# Reshaping an antibody against a Pyrobaculum UPF0033 protein

The target is a UPF0033 domain-containing protein from Pyrobaculum: MSEAVLDEVRRVYVLDLRGYVCPYPQLATVRAMRKLPKGSVLEVITDNPPSCENVPAVARREGGLVEGVYEVERGVWKIVIRV

The starting antibody Fv, with heavy (H:) and light (L:) chains each numbered sequentially: VH: QVQLQQSDAELVKPGASVKISCKASGYTFTKYIIHWVKQKPEQGLEWIGYIFPRNDIIKYNEKFKGKATLTADKSSSTAYMQLNSLTSEDSAVYFCKMNNYDYWGQGTTLTVSS VL: DIVMTQSQKFMSTSLGNRVSVTCKASQNVHNALAWFQQKPGQSPKTLIYSATKRDSGVPDRFTGSGSGTDFTLTINNVQSEDLAEYFCQQQWYYQRTFGGGTKLEIK

The two are predicted to dock like this:
């Protein structure tokens, strides 16, 4: 399963899930959140439109704060989660 | 400049196979999925499937499982679609397309004639 | 499969008029809906993505609206270059499906 990678310059963890479709983005996000220290920022990158609703939903259920869902390129979204 | 250059038109007999190519340039080939779409003049557009060259994730429309095989060659930045067991119903224009909304190839006309 | 229905296969209008092309999904597709324009002899081109957002370079006379199951592409002040076929596509389910298309003729 895809792993979050630390961006040391920005001090955020990046989980790049482009190419994956449901339910993989939700599962990978929950798994990453459980591995990360509380207070960490996790950025989930997706090109799967349903993930813009489903990833925030599972992140909130997991106790995370969804700080935003941003379209960073046409059809590519970044979901920002504080663990 | 992003470009998707498809292989030339094909005229083939029923029962044969064909392999259509889609060469990408102007961007990092492994960054975006490549979709394949079928268009028949009287029936509009059908989605065949996609391939993500980064890690060879492939998804097919169930209608095209067994008919189409998608591959990608990272070293040549080229996506391929093989169509097997051709019939007249496979006669169409086939497009490759970068990502969900972005650039389309010019199309490849396939004619299957007896 | 999610069926996308464009109930009007052909539409005819005059220059300067307003036309609406409709697209209905058999299930909720939220805002994951795109509109494509295909002029004769050309590849399709994106007009609208995410139901309402215009693609780069698309004139503002093209407007997308709707969500869930009912979607509309509105063309205001129709121009001669709008002679084309218009397709919707849902992108909520990975098995993408297109509407049957609507051909717009200009009198």
């Amino acid at each position: 399963m895809s792993e979050a990678v630390l961006d040391e310059v920005r001090r955020v963890y990046v989980l790049d899930l482009r190419g994956y479709v449901c339910p993989y983005p939700q599962l990978a996000t929950v798994r990453a959140m459980r591995k990360l220290p509380k207070g960490s920022v996790l950025e989930v990158i997706t090109d799967n439109p349903p993930s813009c609703e489903n990833v925030p939903a599972v992140a909130r259920r997991e106790g995370g704060l969804v700080e935003g869902v941003y379209e960073v390129e046409r059809g590519v979204w970044k979901i920002v989660i504080r663990v | 400049q992003v470009q998707l250059q498809q292989s030339d038109a094909e005229l083939v007999k029923p029962g044969a196979s064909v392999k259509i190519s889609c060469k990408a340039s102007g961007y990092t080939f492994t960054k975006y999925i490549i979709h394949w779409v079928k268009q028949k003049p009287e029936q509009g557009l059908e989605w065949i499937g996609y391939i993500f060259p980064r890690n060879d994730i492939i998804k097919y429309n169930e209608k095209f499982k067994g008919k189409a095989t998608l591959t990608a060659d990272k070293s040549s930045s080229t996506a391929y679609m093989q169509l097997n067991s051709l019939t007249s119903e496979d006669s169409a224009v086939y497009f490759c397309k970068m990502n969900n909304y972005d650039y389309w190839g010019q199309g490849t006309t396939l004619t299957v004639s007896s | 499969d999610i069926v996308m229905t464009q109930s009007q296969k052909f539409m005819s209008t005059s220059l300067g008029n307003r036309v609406s092309v409709t697209c209905k999904a058999s299930q909720n597709v939220h805002n994951a809906l795109a509109w494509f324009q295909q002029k004769p002899g050309q590849s399709p081109k994106t007009l609208i993505y995410s139901a309402t957002k215009r693609d780069s370079g698309v004139p503002d006379r093209f407007t997308g609206s709707g969500s869930g199951t009912d979607f509309t592409l509105t063309i205001n002040n129709v121009q001669s270059e709008d002679l084309a076929e218009y397709f919707c596509q849902q992108q909520w389910y990975y098995q993408r499906t297109f509407g049957g298309g609507t051909k717009l003729e200009i009198k």

Every structure and outcome here is a computed prediction, and none has been confirmed by experiment.

## The helical patch and the heavy-chain loops

Q: Is H:I57V + L:W92Y an improvement over the starting design?

A: No, it is a predicted step backward. In the starting antibody, H:I57 in CDR-H2 rests on the target's loop residues G19 and Y20, while L:W92 in CDR-L3 covers its helical residues P49, P50 and E53 (target residues carry no prefix). With both side chains smaller, the mutant has no reliable pose, and we cannot blame either mutation alone.

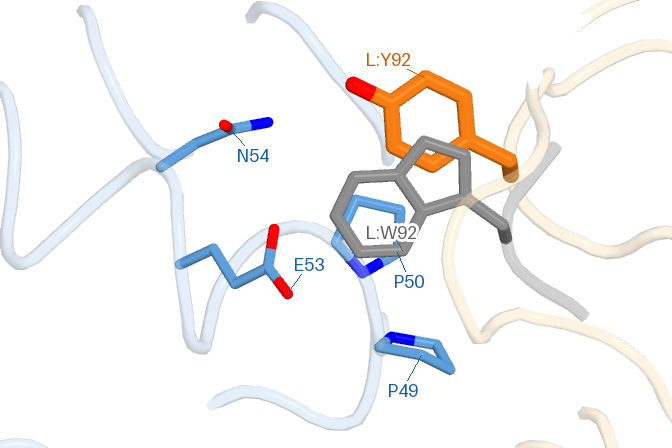
L:W92Y beside target P49, P50, E53 and N54, with the old side chain gray, the new one orange and the target's residues blue. Dashes in these pictures mark polar contacts in a single prediction; the description keeps to bonds found in a majority of the models.

Q: What happens to binding with L:H30Y?

A: It is predicted to go down. The histidine, in CDR-L1, hydrogen-bonds to E53. Tyrosine can also donate a hydrogen bond, but its longer reach may fit poorly here. The mutant's placement is too uncertain to tell.

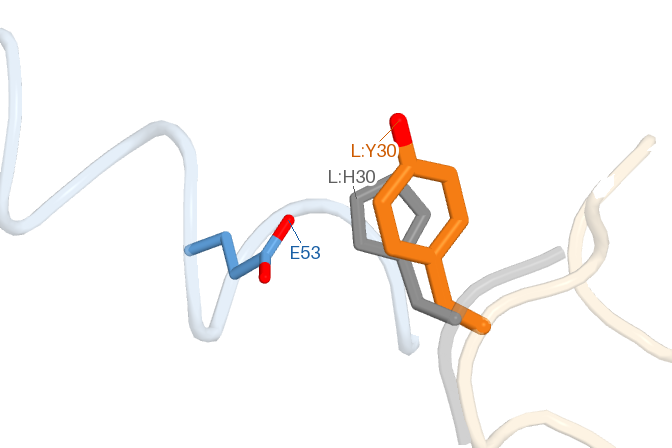
L:H30Y beside target E53.

Q: Does H:K31S + L:H30Y tighten or loosen the modelled complex?

A: It tightens it, and both mutations are carried forward. H:K31 in CDR-H1 gives up a salt bridge with E73, and the serine hydrogen-bonds through its backbone to R18. L:Y30 now leans on E53, while L:A32 loses touch with P49. Since L:H30Y alone is a setback, H:K31S appears to make the difference, though we do not see it without the tyrosine.

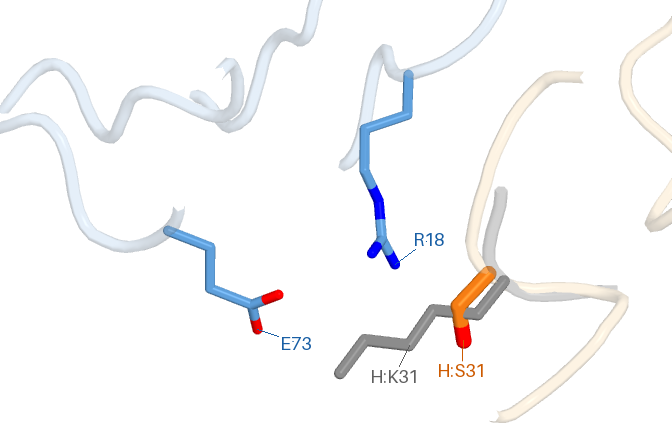
H:K31S with target R18 and E73.

Q: Does H:I57V on its own favour binding or disfavour it?

A: It strongly disfavours predicted binding compared with the best design so far. Isoleucine lies against G19 and Y20, whereas the valine mutant finds no dependable pose. Valine is only one carbon shorter, which suggests that reaching this loop takes the longer side chain.

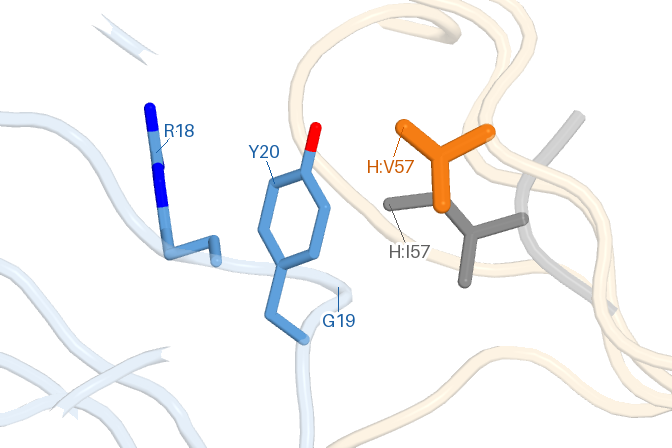
H:I57V with target R18, G19 and Y20.

Q: Is H:I33K an upgrade or a downgrade for binding?

A: A large predicted upgrade, and we keep it. The CDR-H1 isoleucine only grazes G19 and D47, but lysine forms a salt bridge with D47. A flexible, positive side chain plausibly gives this acid a partner that a hydrocarbon cannot. Elsewhere, H:N55 gains a hydrogen bond to the R18 backbone and H:Y101 gains one to E73, while L:K53 loses its salt bridge with E71.

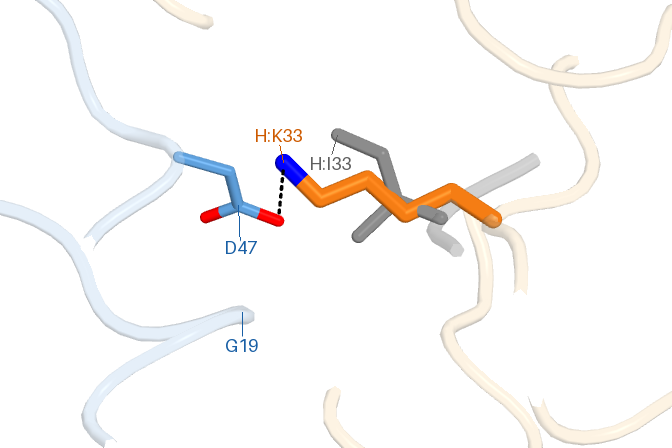
H:I33K with target G19 and D47.

Q: Is L:W92V an improvement over the best design so far?

A: No, the prediction is a step backward. Tryptophan spans P49 and P50, while valine reaches only P50. Neighbouring L:Y93 also settles against P50, apparently without making up the loss. Proline rings sit well on aromatic faces, and valine offers none.

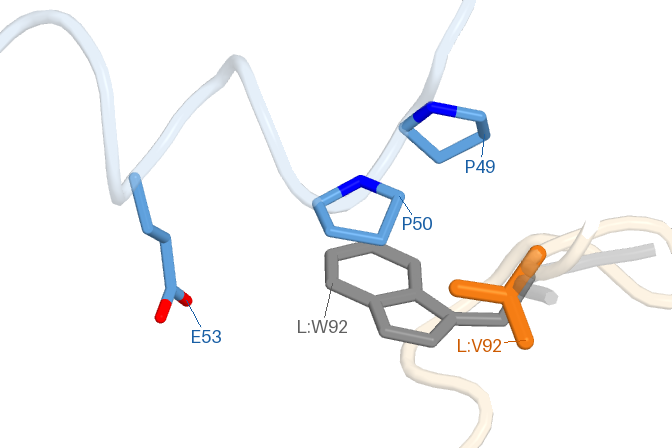
L:W92V with target P49, P50 and E53.

## The tyrosines around target E73

Q: What happens to binding with H:Y32F + H:Y101F?

A: It is predicted to fall sharply. These tyrosines, in CDR-H1 and CDR-H3, both hydrogen-bond to E73, which phenylalanine's side chain cannot do. H:F32 still touches E73, and H:F101 keeps only R74. The hydroxyls seem important for satisfying the carboxylate, though we cannot divide the loss between them.

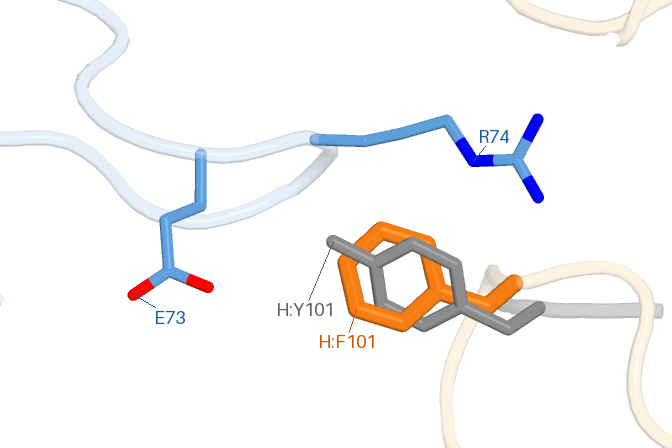
H:Y101F with target E73 and R74.

Q: In the model, does H:Y32G tighten or loosen the complex?

A: It loosens the modelled complex greatly. Glycine removes both the ring and the hydroxyl that meet E73, and may make the loop more flexible. H:N100 also lets go of R74, and H:N55 of the R18 backbone. The salt bridge from L:K53 to E71 returns but evidently cannot compensate.

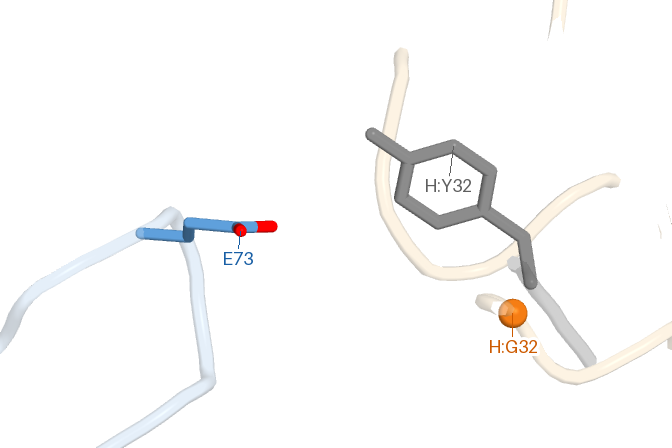
H:Y32G beside target E73.

## Target D47 and the loop from R18 to V21

Q: Does H:K33R favour binding or disfavour it?

A: The prediction disfavours it heavily. Lysine pairs with D47, yet arginine, despite the same charge, leaves the antibody without a trustworthy placement. Its longer side chain and broad, flat tip may not fit where lysine's small amino group does.

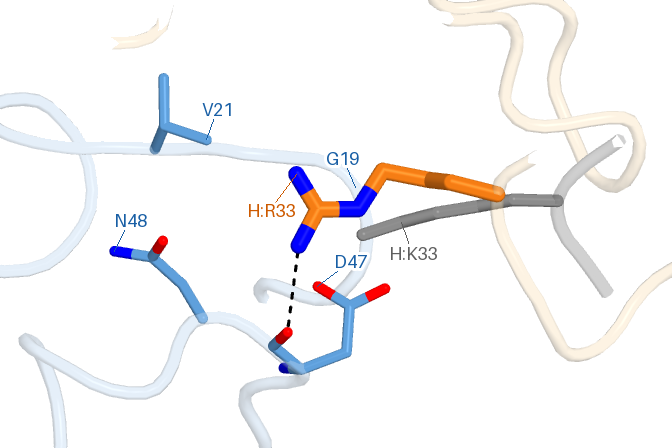
H:K33R with target G19, V21, D47 and N48.

Q: For binding, is L:Y94D an upgrade or a downgrade?

A: A large computed downgrade. This CDR-L3 tyrosine rests against V21, and the mutant has no convincing pose from which to read new contacts. A short, charged aspartate is probably a poor cover for a hydrophobic valine.

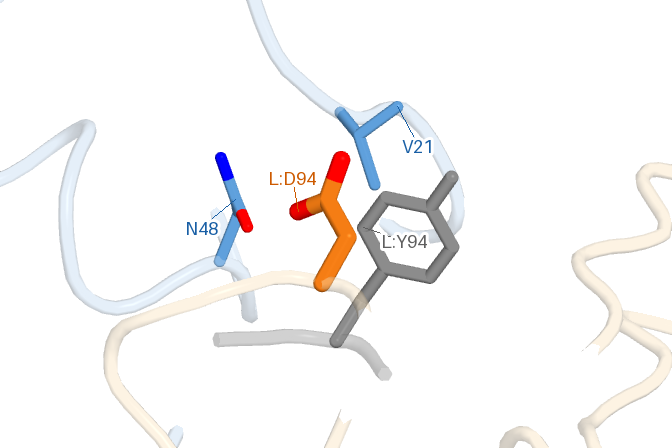
L:Y94D with target V21 and N48.

Q: Does H:Y50R + H:N55P improve on the best design so far?

A: No, it is predicted to be a long step backward. Both CDR-H2 residues hydrogen-bond to the target's backbone, H:Y50 at G19 and H:N55 at R18. Arginine changes shape and charge, while proline lacks the asparagine's amide and constrains the loop. Either could be responsible, and the resulting complex is too uncertain to interpret.

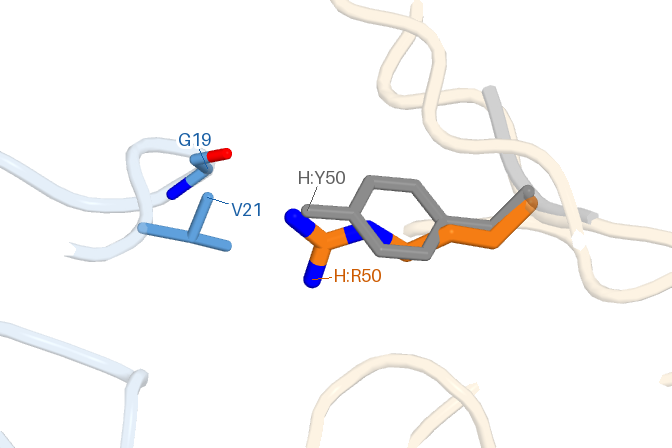
H:Y50R with target G19 and V21, the mutant laid onto the earlier design's pose.

## Around target R74

Q: What happens to binding with H:Y101V?

A: It is expected to go down. Tyrosine hydrogen-bonds to E73 and lies against both E73 and R74, whereas valine only brushes R74. H:Y32 also stops packing against E73, suggesting that the two rings support each other's placement.

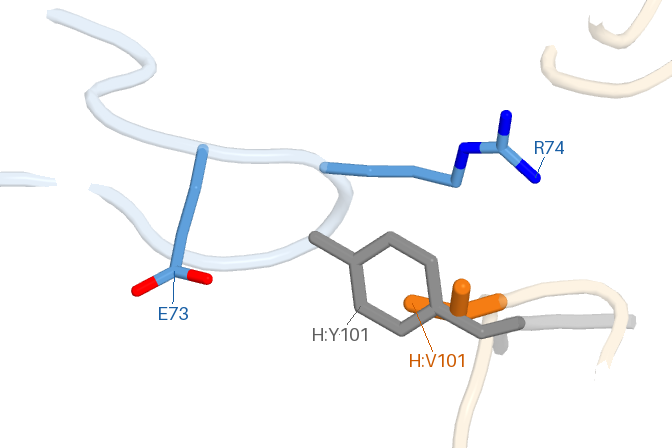
H:Y101V with target E73 and R74.

Q: Does L:Y49Q tighten or loosen the computed complex?

A: It loosens it considerably in the model. This framework position touches R74 with either side chain, but the pose shifts. H:K33 comes against G19, H:N55 loses the R18 backbone, and L:Y30 leaves E53. An aromatic face suits arginine's flat, charged end, so the tyrosine may help orient the whole antibody.

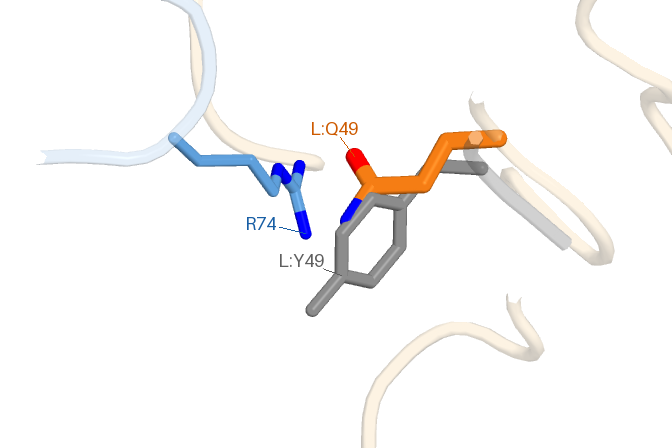
L:Y49Q beside target R74.

## The nonpolar surfaces at target P49, P50, Y20 and V21

Q: Does L:W92S favour binding or disfavour it?

A: It disfavours predicted binding. Where tryptophan covers the prolines, serine merely skims N48, P49 and P50. L:Y30 and L:A32 pick up P50 and P49 respectively, and L:K53 regains E71, while H:K59 loses V21. As with valine, neighbours apparently cannot replace the missing ring.

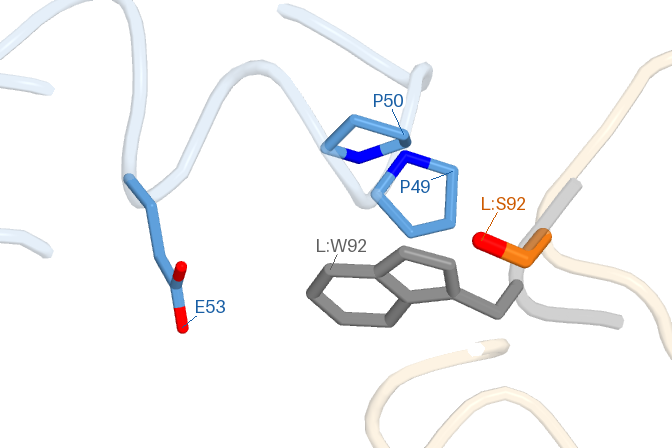
L:W92S with target P49, P50 and E53.

Q: Is L:Y94H an upgrade or a downgrade?

A: Neither; it is a predicted sideways move, and tyrosine stays. Histidine rests on V21 just as tyrosine does. Taken with the aspartate mutant, this suggests that a ring against V21 matters more than the tyrosine's hydroxyl.

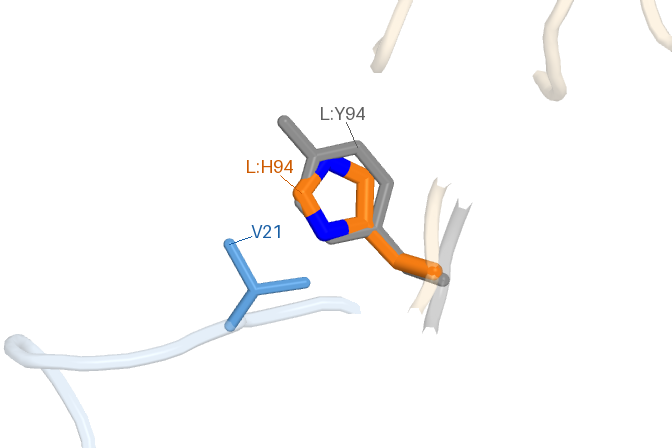
L:Y94H beside target V21.

Q: Is L:A32F an improvement over the best design so far?

A: Yes, a predicted improvement, and it is carried forward. The CDR-L1 alanine has no consistent contact at this stage, whereas phenylalanine reaches P49 and the strand residue W77. L:Y30 loses its contact with E53, but covering this nonpolar surface appears to be worth more.

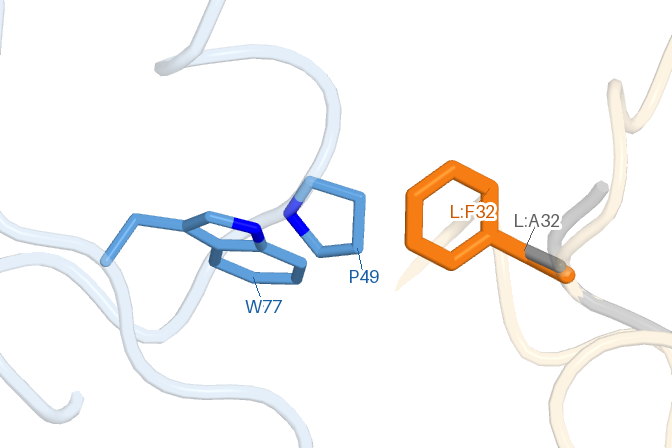
L:A32F with target P49 and W77.

Q: What happens to binding with L:W92Y alone?

A: It is predicted to stay put, so tryptophan remains. Tyrosine covers the same P49 and P50, consistent with either aromatic face being sufficient. That points toward H:I57V as the trouble in the first mutant, although the surrounding antibody has since changed.

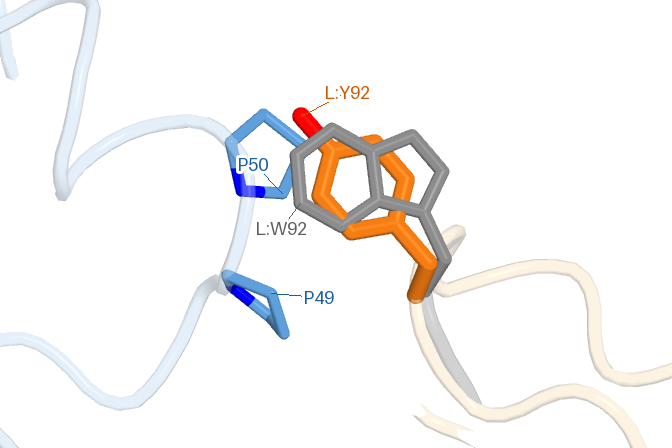
L:W92Y with target P49 and P50.

Q: In the model, does H:I57L tighten or loosen the complex?

A: Neither; modelled binding is about the same, and isoleucine stays. Leucine keeps the contacts with G19 and Y20, though H:N55 loses its hydrogen bond to the R18 backbone. Leucine matches isoleucine in size and valine does not, so reach seems to matter more than branching.

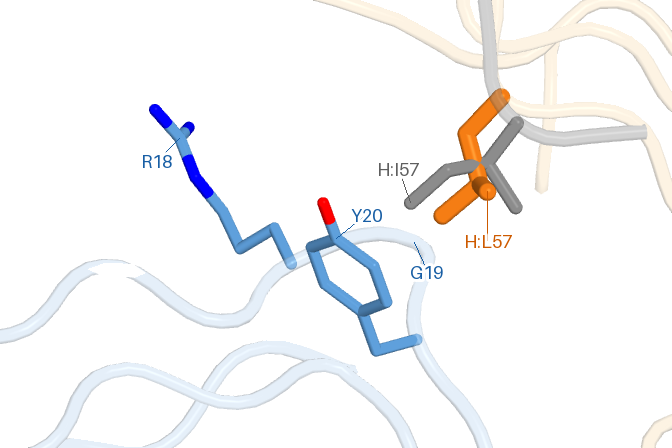
H:I57L with target R18, G19 and Y20.

## The whole interface

The best design overall carries H:K31S + H:I33K + L:H30Y + L:A32F. It is predicted to bind far better than the starting antibody, and its interface is modelled with confidence.

Its sequence is: VH: QVQLQQSDAELVKPGASVKISCKASGYTFTSYKIHWVKQKPEQGLEWIGYIFPRNDIIKYNEKFKGKATLTADKSSSTAYMQLNSLTSEDSAVYFCKMNNYDYWGQGTTLTVSS VL: DIVMTQSQKFMSTSLGNRVSVTCKASQNVYNFLAWFQQKPGQSPKTLIYSATKRDSGVPDRFTGSGSGTDFTLTINNVQSEDLAEYFCQQQWYYQRTFGGGTKLEIK

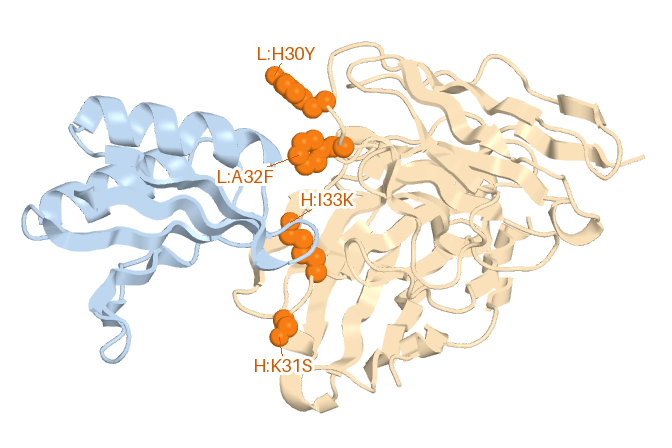
The final complex, with the target pale blue, the antibody pale orange and the side chains that differ from the start as orange spheres.

What, then, does this target want? At its charged residues, the predictions favour closely fitted partners: lysine at H:33 for D47, and tyrosines at H:32 and H:101 for E73. R74 is best served by the ring of L:Y49, alongside H:Y101, H:N100 and a salt bridge from L:D55. Serine at H:31 is favoured in company with tyrosine at L:30, although neither keeps a steady contact in the final complex.

On the nonpolar surfaces, the predictions favour side chains large enough to give cover: phenylalanine at L:32 for P49 and W77, tryptophan or tyrosine at L:92 for the prolines, tyrosine or histidine at L:94 for V21, and isoleucine or leucine at H:57 for G19 and Y20. H:Y50 and H:N55 hold the backbone of that same loop, though they are tested only together.

The predictions argue against shrinking these side chains, stripping both hydroxyls from around E73, or setting an acid against V21. They also caution against assuming that a similar residue will do: arginine at H:33 and valine at H:57 look like mild mutations, yet each brings a large loss in predicted binding.